Mutating an antibody Fv against a Rhizopus protein kinase domain-containing protein

The target is a protein kinase domain-containing protein from Rhizopus, possibly a single domain of it: MDPILWLPMSYIERSRLIRWRMGWLPGGHPKPCIYHPHDLLTRSHAITCLHMHHRLLMPSTISDLLSYLLNLLPTSRKKHTIQRRLKYSAWFIRWPIICQILHELDYLHHDKTAPEIPPLGTKLLHWFSPN

The starting Fv, with its heavy chain (HC) and light chain (LC) each numbered sequentially: VH: QVQLVQSGAEVKKPGASVKVSCKASGYISTNDPVHWVRQAPGQGLEWMGYIQPGLGLIKYNEKFKGKATMTSDTSASTAYMELSSLRSDDTAVYYCARVRYYLRVVDYYWGQGTTVTVSS VL: DIVMTQSPSTLSASVGDRVTITCKASQSIYSILAWYQQKPGKAPKLLISDRDILQSGVPSRFSGSGSGTEFTLTISSLQPDDFATYFCQQDYDNPLTFGQGTKLEIK

Co-folded model of the target and the binder:
Amino acid sequence: MDPILWLPMSYIERSRLIRWRMGWLPGGHPKPCIYHPHDLLTRSHAITCLHMHHRLLMPSTISDLLSYLLNLLPTSRKKHTIQRRLKYSAWFIRWPIICQILHELDYLHHDKTAPEIPPLGTKLLHWFSPN
Amino acid sequence: QVQLVQSGAEVKKPGASVKVSCKASGYISTNDPVHWVRQAPGQGLEWMGYIQPGLGLIKYNEKFKGKATMTSDTSASTAYMELSSLRSDDTAVYYCARVRYYLRVVDYYWGQGTTVTVSS
Amino acid sequence: DIVMTQSPSTLSASVGDRVTITCKASQSIYSILAWYQQKPGKAPKLLISDRDILQSGVPSRFSGSGSGTEFTLTISSLQPDDFATYFCQQDYDNPLTFGQGTKLEIK
């Protein structure tokens, strides 16, 4: 079972992840990118347009970066808090960035600057390190 | 507005080491990496690597592995780069830069540069 | 490593001229290219990100174009403040690399 279906997150965060996994873009169909009108807003264009590799500090050799990272999420519901925090420590940086990227992707179709919405992703971060 | 202030110019002999500091003022996120870039006299720019202060994630350009050591002090909003075993071809201006990405805007904040001169 | 090759290395022009500078990447970098202006003794100043996104406070006479492996910086009507050295930079893959620079001189 994909961890994005049961890990604690907001309804909006989960909906955005599910849409990414299914290849669904905001607006349903690939349209010309508002900021790069010669390119369609596909998954691969979104990865490039939103600078996902640099923002997530990942090598460009990973072509489907968000899916690659989501596949590294925990597959077990075990309650060993310290073990979980240590094993998944990179997610304290990575997860808010992913939430922000997907939030920005929703706003690309509205020709608006997405507002900064800090803090993002707090439910999952709390699950990794309660208290 | 965000400003990056670097430590002052250094004159060193071959074999010595130098530590350059880069202090941020204004709002910046510990998620935003600090890049180091050098420029030898009359030459172009070379990327040396970055440090991400929040987790201490570091990526060196392979050319500078063993020469450069990057660290940070998040409580002082300061990044450091130490150059070891200095040679005359390490003479350059060393810049720190921070990059912030959001939507269609990419913000770059550059320090003023630190001149390191290595001469016998 | 992705090699960035600029041309020309030096360009002489007069105020009011239209100027173009080209940058070639050794492999596709899609649209992930930045243009910088640098004056002597100063840090580089970002003019354009993502091929064609003009930075805040940069005059509209600057524009960028291209894709894949070939990119162009255009200054539509050269002003006295524009005489400087210009660099392209790929931001696609590590190590981040810069072009060798184009020195824009007054004729």

Nothing here is measured in an assay; all structures and effects on binding are computed predictions.

Round 1 tries LC Asn94His, where the asparagine just grazes target His54. Predicted binding is weaker, and the starting Fv remains the working design. The variant cannot be placed reliably on the target, so contacts offer no explanation.

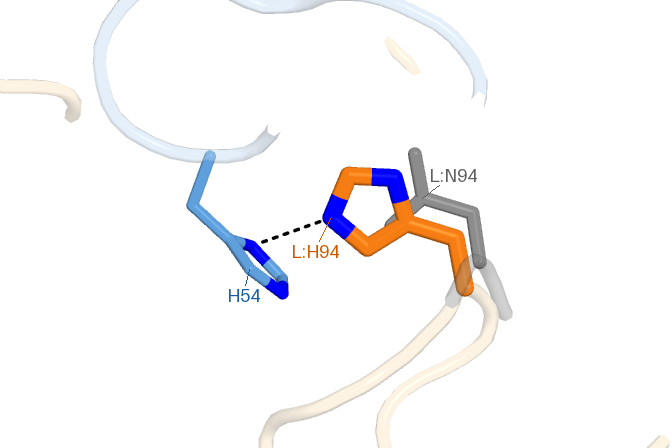
LC Asn94His beside target His54, with the old side chain gray, the new one orange and the target blue. Each close-up shows one of several predicted models, with close polar atoms joined by dashes; only those that persist from model to model count as bonds in the text.

Round 2 makes HC Val105Tyr in CDR-H3, where the valine has no consistent partner. The calculation favors it, and it joins the working design. The tyrosine rests against target Tyr35, whose backbone gains a hydrogen bond from HC Arg104, while HC Tyr102 and Leu103 reach target Glu104 and Tyr107, respectively. The aromatic ring probably spans a gap that valine cannot and settles the loop, outweighing a lost hydrogen bond between LC Asp50 and target His51.

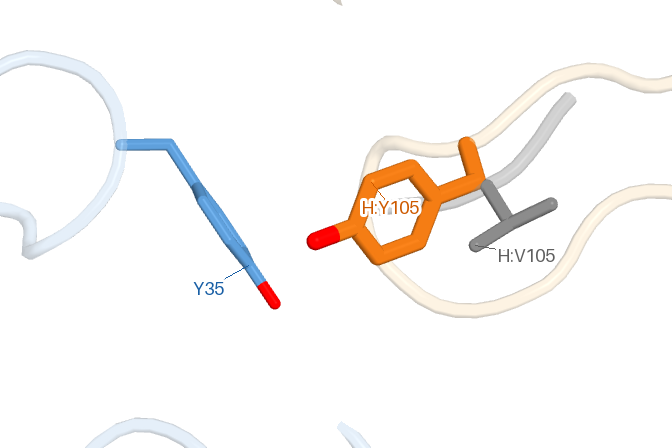
HC Val105Tyr with target Tyr35.

Round 3 combines HC Tyr101Phe + LC Asn94His + LC Pro95Ile. The tyrosine lies against target His51 and Arg55; neither LC residue holds a steady contact. The variant is predicted to bind better, and all three mutations carry forward. HC Phe101 keeps both partners and adds target His54, LC His94 meets target Leu57, and LC Ile95 stays out of contact. LC Asp91 also gains a hydrogen bond to target His54. No single mutation can take the credit, but since LC His94 alone is disfavored, its effect may depend on its surroundings.

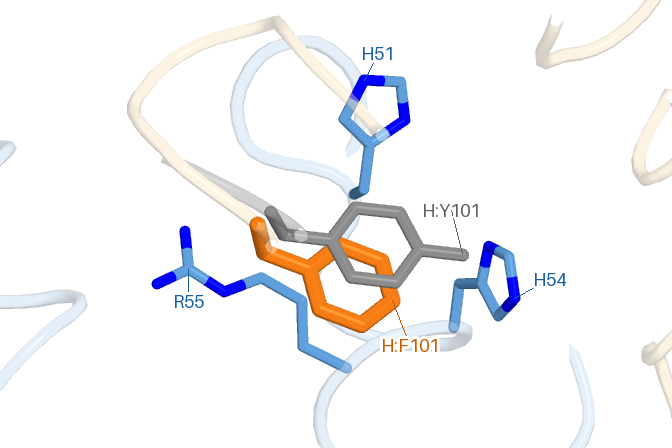
HC Tyr101Phe with target His51, His54 and Arg55.

Round 4 tests HC Tyr108Thr + LC Tyr30Thr + LC His94Phe. The first residue brushes target His54, while the others contact target Ser60 and Leu57, respectively. Predicted binding is far weaker, so the set is dropped. LC Phe94 spreads across target His53, His54, Leu57 and Met58, but neither threonine finds a partner. Losing two aromatic rings may cost more than this gains, or the phenylalanine itself may fit poorly.

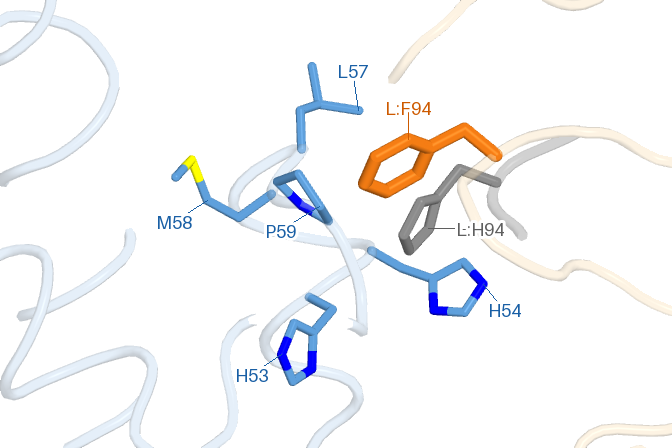
LC His94Phe near target His53, His54, Leu57 and Met58, with the old binder overlaid on the new pose.

Round 5 introduces HC Phe101Asp + HC Arg104Val. The phenylalanine touches target His51, His54 and Arg55; the arginine leans on target Tyr35 and hydrogen-bonds through its backbone to target His51. The calculation strongly disfavors the pair, and neither is kept. No dependable pose emerges. One plausible cost is putting a small, charged side chain where a ring covered the target's helix.

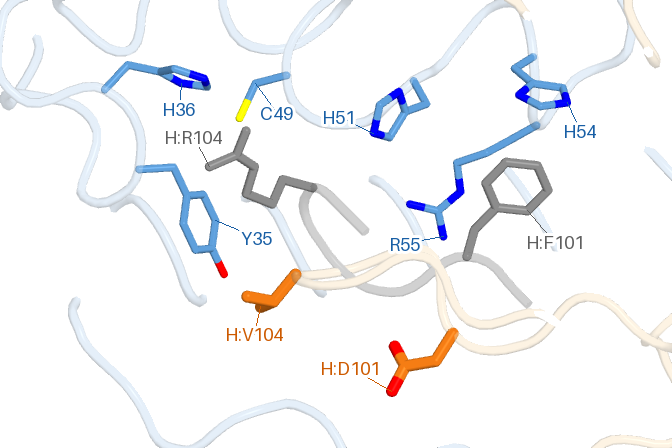
HC Phe101Asp + HC Arg104Val overlaid on the earlier pose, near target Tyr35, His51, His54 and Arg55.

Round 6 restores two starting residues with HC Tyr105Val + LC His94Asn, replacing side chains that contact target Tyr35 and Leu57, respectively. This variant is predicted to bind far worse, and the working design stands. The valine has no steady contact, the asparagine touches target His54 instead, and HC Leu103 loses target Leu108. This agrees with round 2 on the value of the tyrosine, though both mutations may contribute.

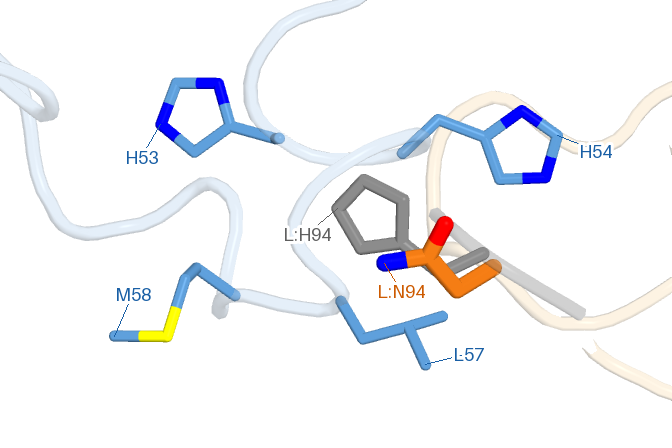
LC His94Asn near target His54 and Leu57, with the old binder overlaid on the new pose.

Round 7 turns to CDR-H1 with HC Ile28Thr + HC Asp32Asn, neither site being in steady contact. Predicted binding is stronger, and both are adopted. The new residues also lack partners, so contacts do not explain the gain. An effect on loop shape or local charge is possible.

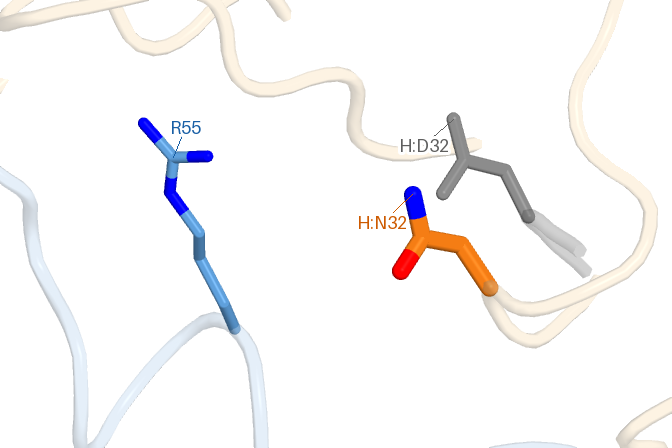
HC Asp32Asn with target Arg55.

Round 8 pairs HC Tyr102Met + LC Asp50Thr. The tyrosine sits against target Ala114, and the aspartate lightly touches target His51. The pair is strongly disfavored by the calculation and discarded. Its pose is too uncertain to show which change matters.

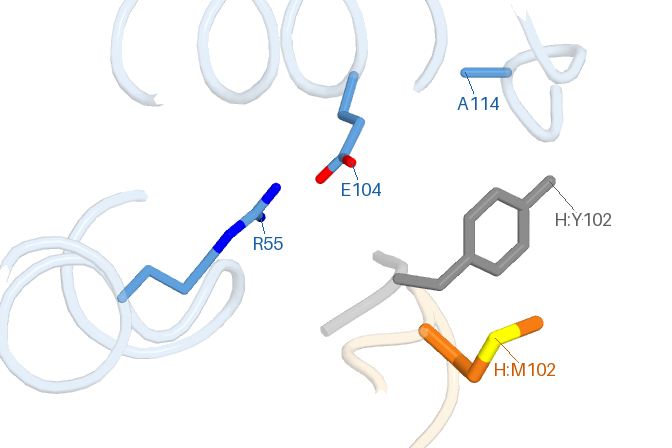
HC Tyr102Met with target Arg55, Glu104 and Ala114.

Round 9 makes HC Tyr102Gln alone, again replacing the ring beside target Ala114. Predicted binding is far weaker, so the tyrosine stays. The glutamine only skims target Arg55, and the binder shifts: some contacts form elsewhere, but HC Phe101 leaves target His51 and His54. The tyrosine may therefore brace CDR-H3 so that its neighbors can engage.

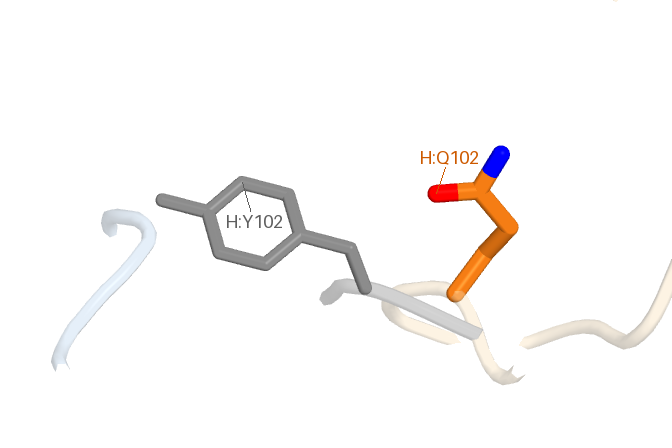
HC Tyr102Gln, with the old binder overlaid on the new pose.

Round 10 tries LC Tyr30Ser in CDR-L1, where the tyrosine now has no stable contact. The calculation favors the mutation, which enters the working design. Serine makes no stable contact either, leaving the reason unclear, but a large ring appears unnecessary here.

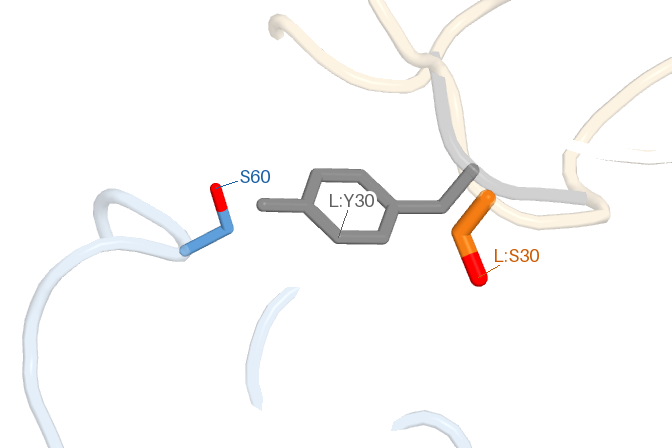
LC Tyr30Ser with target Ser60.

Round 11 tests LC Asp91Leu in CDR-L3, where the aspartate both touches and hydrogen-bonds to target His54. The variant is predicted to bind worse and is set aside. Leucine hardly reaches that histidine, and although CDR-H2 gains contacts, CDR-H3 loses backbone hydrogen bonds to target His51 and Arg55. The carboxylate probably provides a polar anchor that a hydrocarbon cannot.

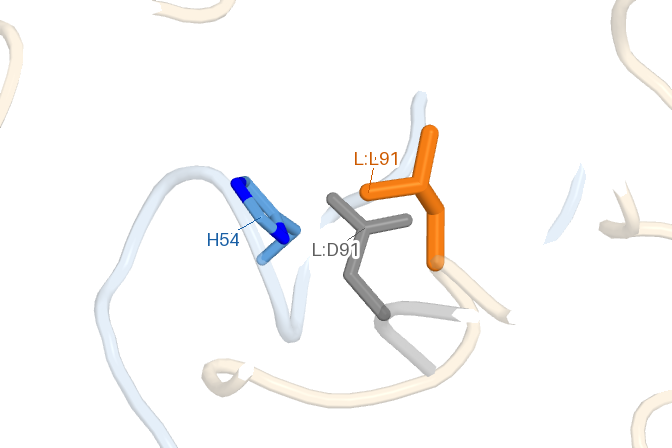
LC Asp91Leu near target His54, with the old binder overlaid on the new pose.

Round 12 combines HC Leu55Ser + HC Tyr102Gly + LC Tyr92Ile. The leucine meets target Ile93, the HC tyrosine now grazes target Arg55 and Glu104, and the LC tyrosine covers target Ser60. Predicted binding is far weaker, and none is retained. Each replacement makes only glancing contact, and CDR-H3 loses backbone hydrogen bonds to target His51, Arg55 and Glu104. Glycine may loosen the loop, though reduced packing at the other sites could also matter.

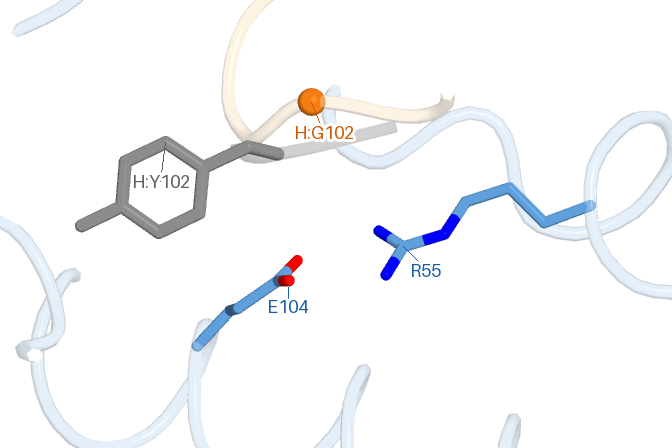
HC Tyr102Gly with target Arg55 and Glu104.

Round 13 makes HC Tyr102Asn + HC Arg104Ile. The tyrosine skims target Arg55 and Glu104, and the arginine contacts target Tyr35 and His51. The calculation disfavors the pair, leaving the working design unchanged. Asparagine keeps the light contacts, while isoleucine keeps both partners and adds target Cys49. These contacts do not explain the loss, although it fits a structural role for the tyrosine.

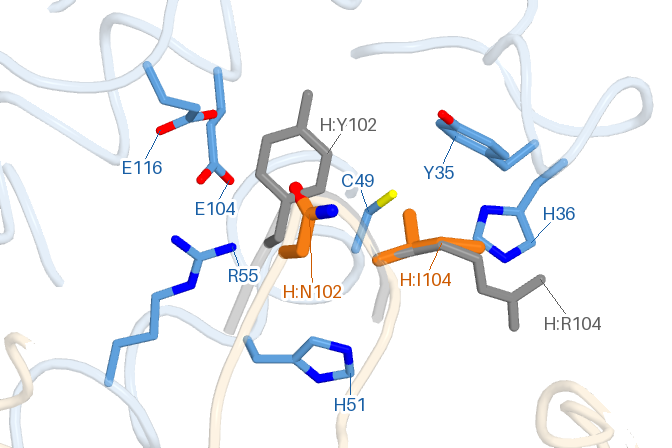
HC Tyr102Asn + HC Arg104Ile with target Tyr35, Cys49, His51, Arg55 and Glu104.

Round 14 tries HC Pro33Leu + HC Phe101Tyr + LC Tyr92Leu. On the target, the proline touches Leu57, the phenylalanine His51, His54 and Arg55, and the tyrosine Ser60. Predicted binding is about the same, and the mutations are not adopted. HC Leu33 keeps its partner, HC Tyr101 gives up target His51 but hydrogen-bonds to target His54, and HC Asn31 bonds to the target backbone. LC Leu92 loses target Ser60, and LC His94 its hydrogen bond to target Met58, so gains and losses may cancel.

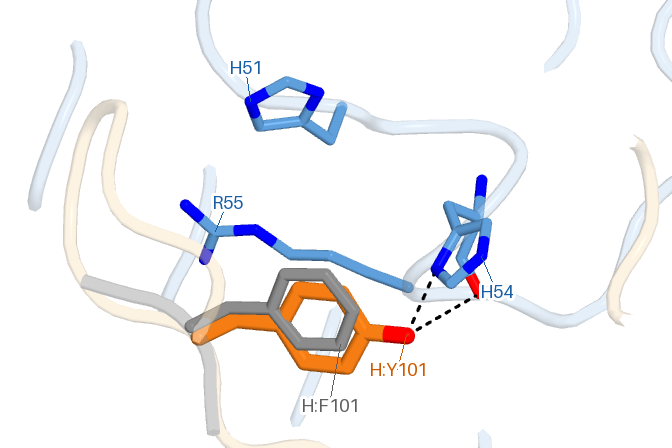
HC Phe101Tyr with target His51, His54 and Arg55.

The best design is that of round 10, predicted to bind far better than the start. It carries HC Ile28Thr + HC Asp32Asn + HC Tyr101Phe + HC Val105Tyr + LC Tyr30Ser + LC Asn94His + LC Pro95Ile: VH: QVQLVQSGAEVKKPGASVKVSCKASGYTSTNNPVHWVRQAPGQGLEWMGYIQPGLGLIKYNEKFKGKATMTSDTSASTAYMELSSLRSDDTAVYYCARVRFYLRYVDYYWGQGTTVTVSS VL: DIVMTQSPSTLSASVGDRVTITCKASQSISSILAWYQQKPGKAPKLLISDRDILQSGVPSRFSGSGSGTEFTLTISSLQPDDFATYFCQQDYDHILTFGQGTKLEIK

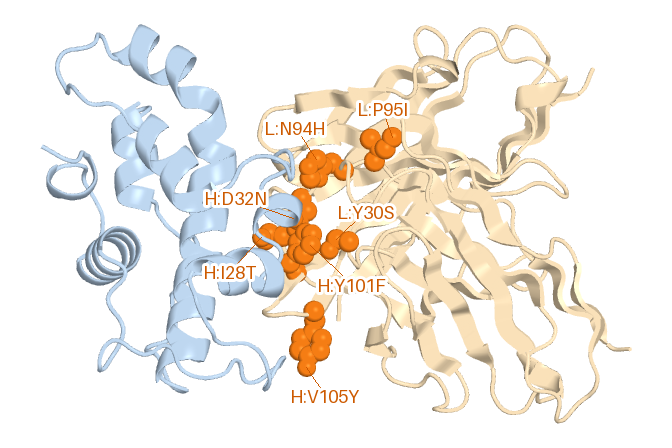
The final complex, with the target pale blue, the binder pale orange and the mutated side chains as orange spheres.

Against this target, the predictions favor an interface led by CDR-H3, with an aromatic ring at HC 101 over target His54 and Arg55 and a tyrosine at HC 105 against target Tyr35. Between them, hydrophobic HC Leu103 nestles among target Tyr35, Glu104, Tyr107 and Leu108, and the loop backbone hydrogen-bonds to target His51, Arg55 and Glu104. Around this core, the favored design has a hydrogen-bonding aspartate at LC 91 for target His54 and a leucine at HC 55 for target Ile93. Histidine at LC 94 engages target Leu57 and Met58, but is favored only alongside other mutations.

The predictions argue against a hydrophobic residue such as leucine at LC 91, against trading the CDR-H3 rings for small side chains, and especially against replacing HC Tyr102. It touches the target only lightly in the best design, yet every variant lacking it is predicted to bind worse.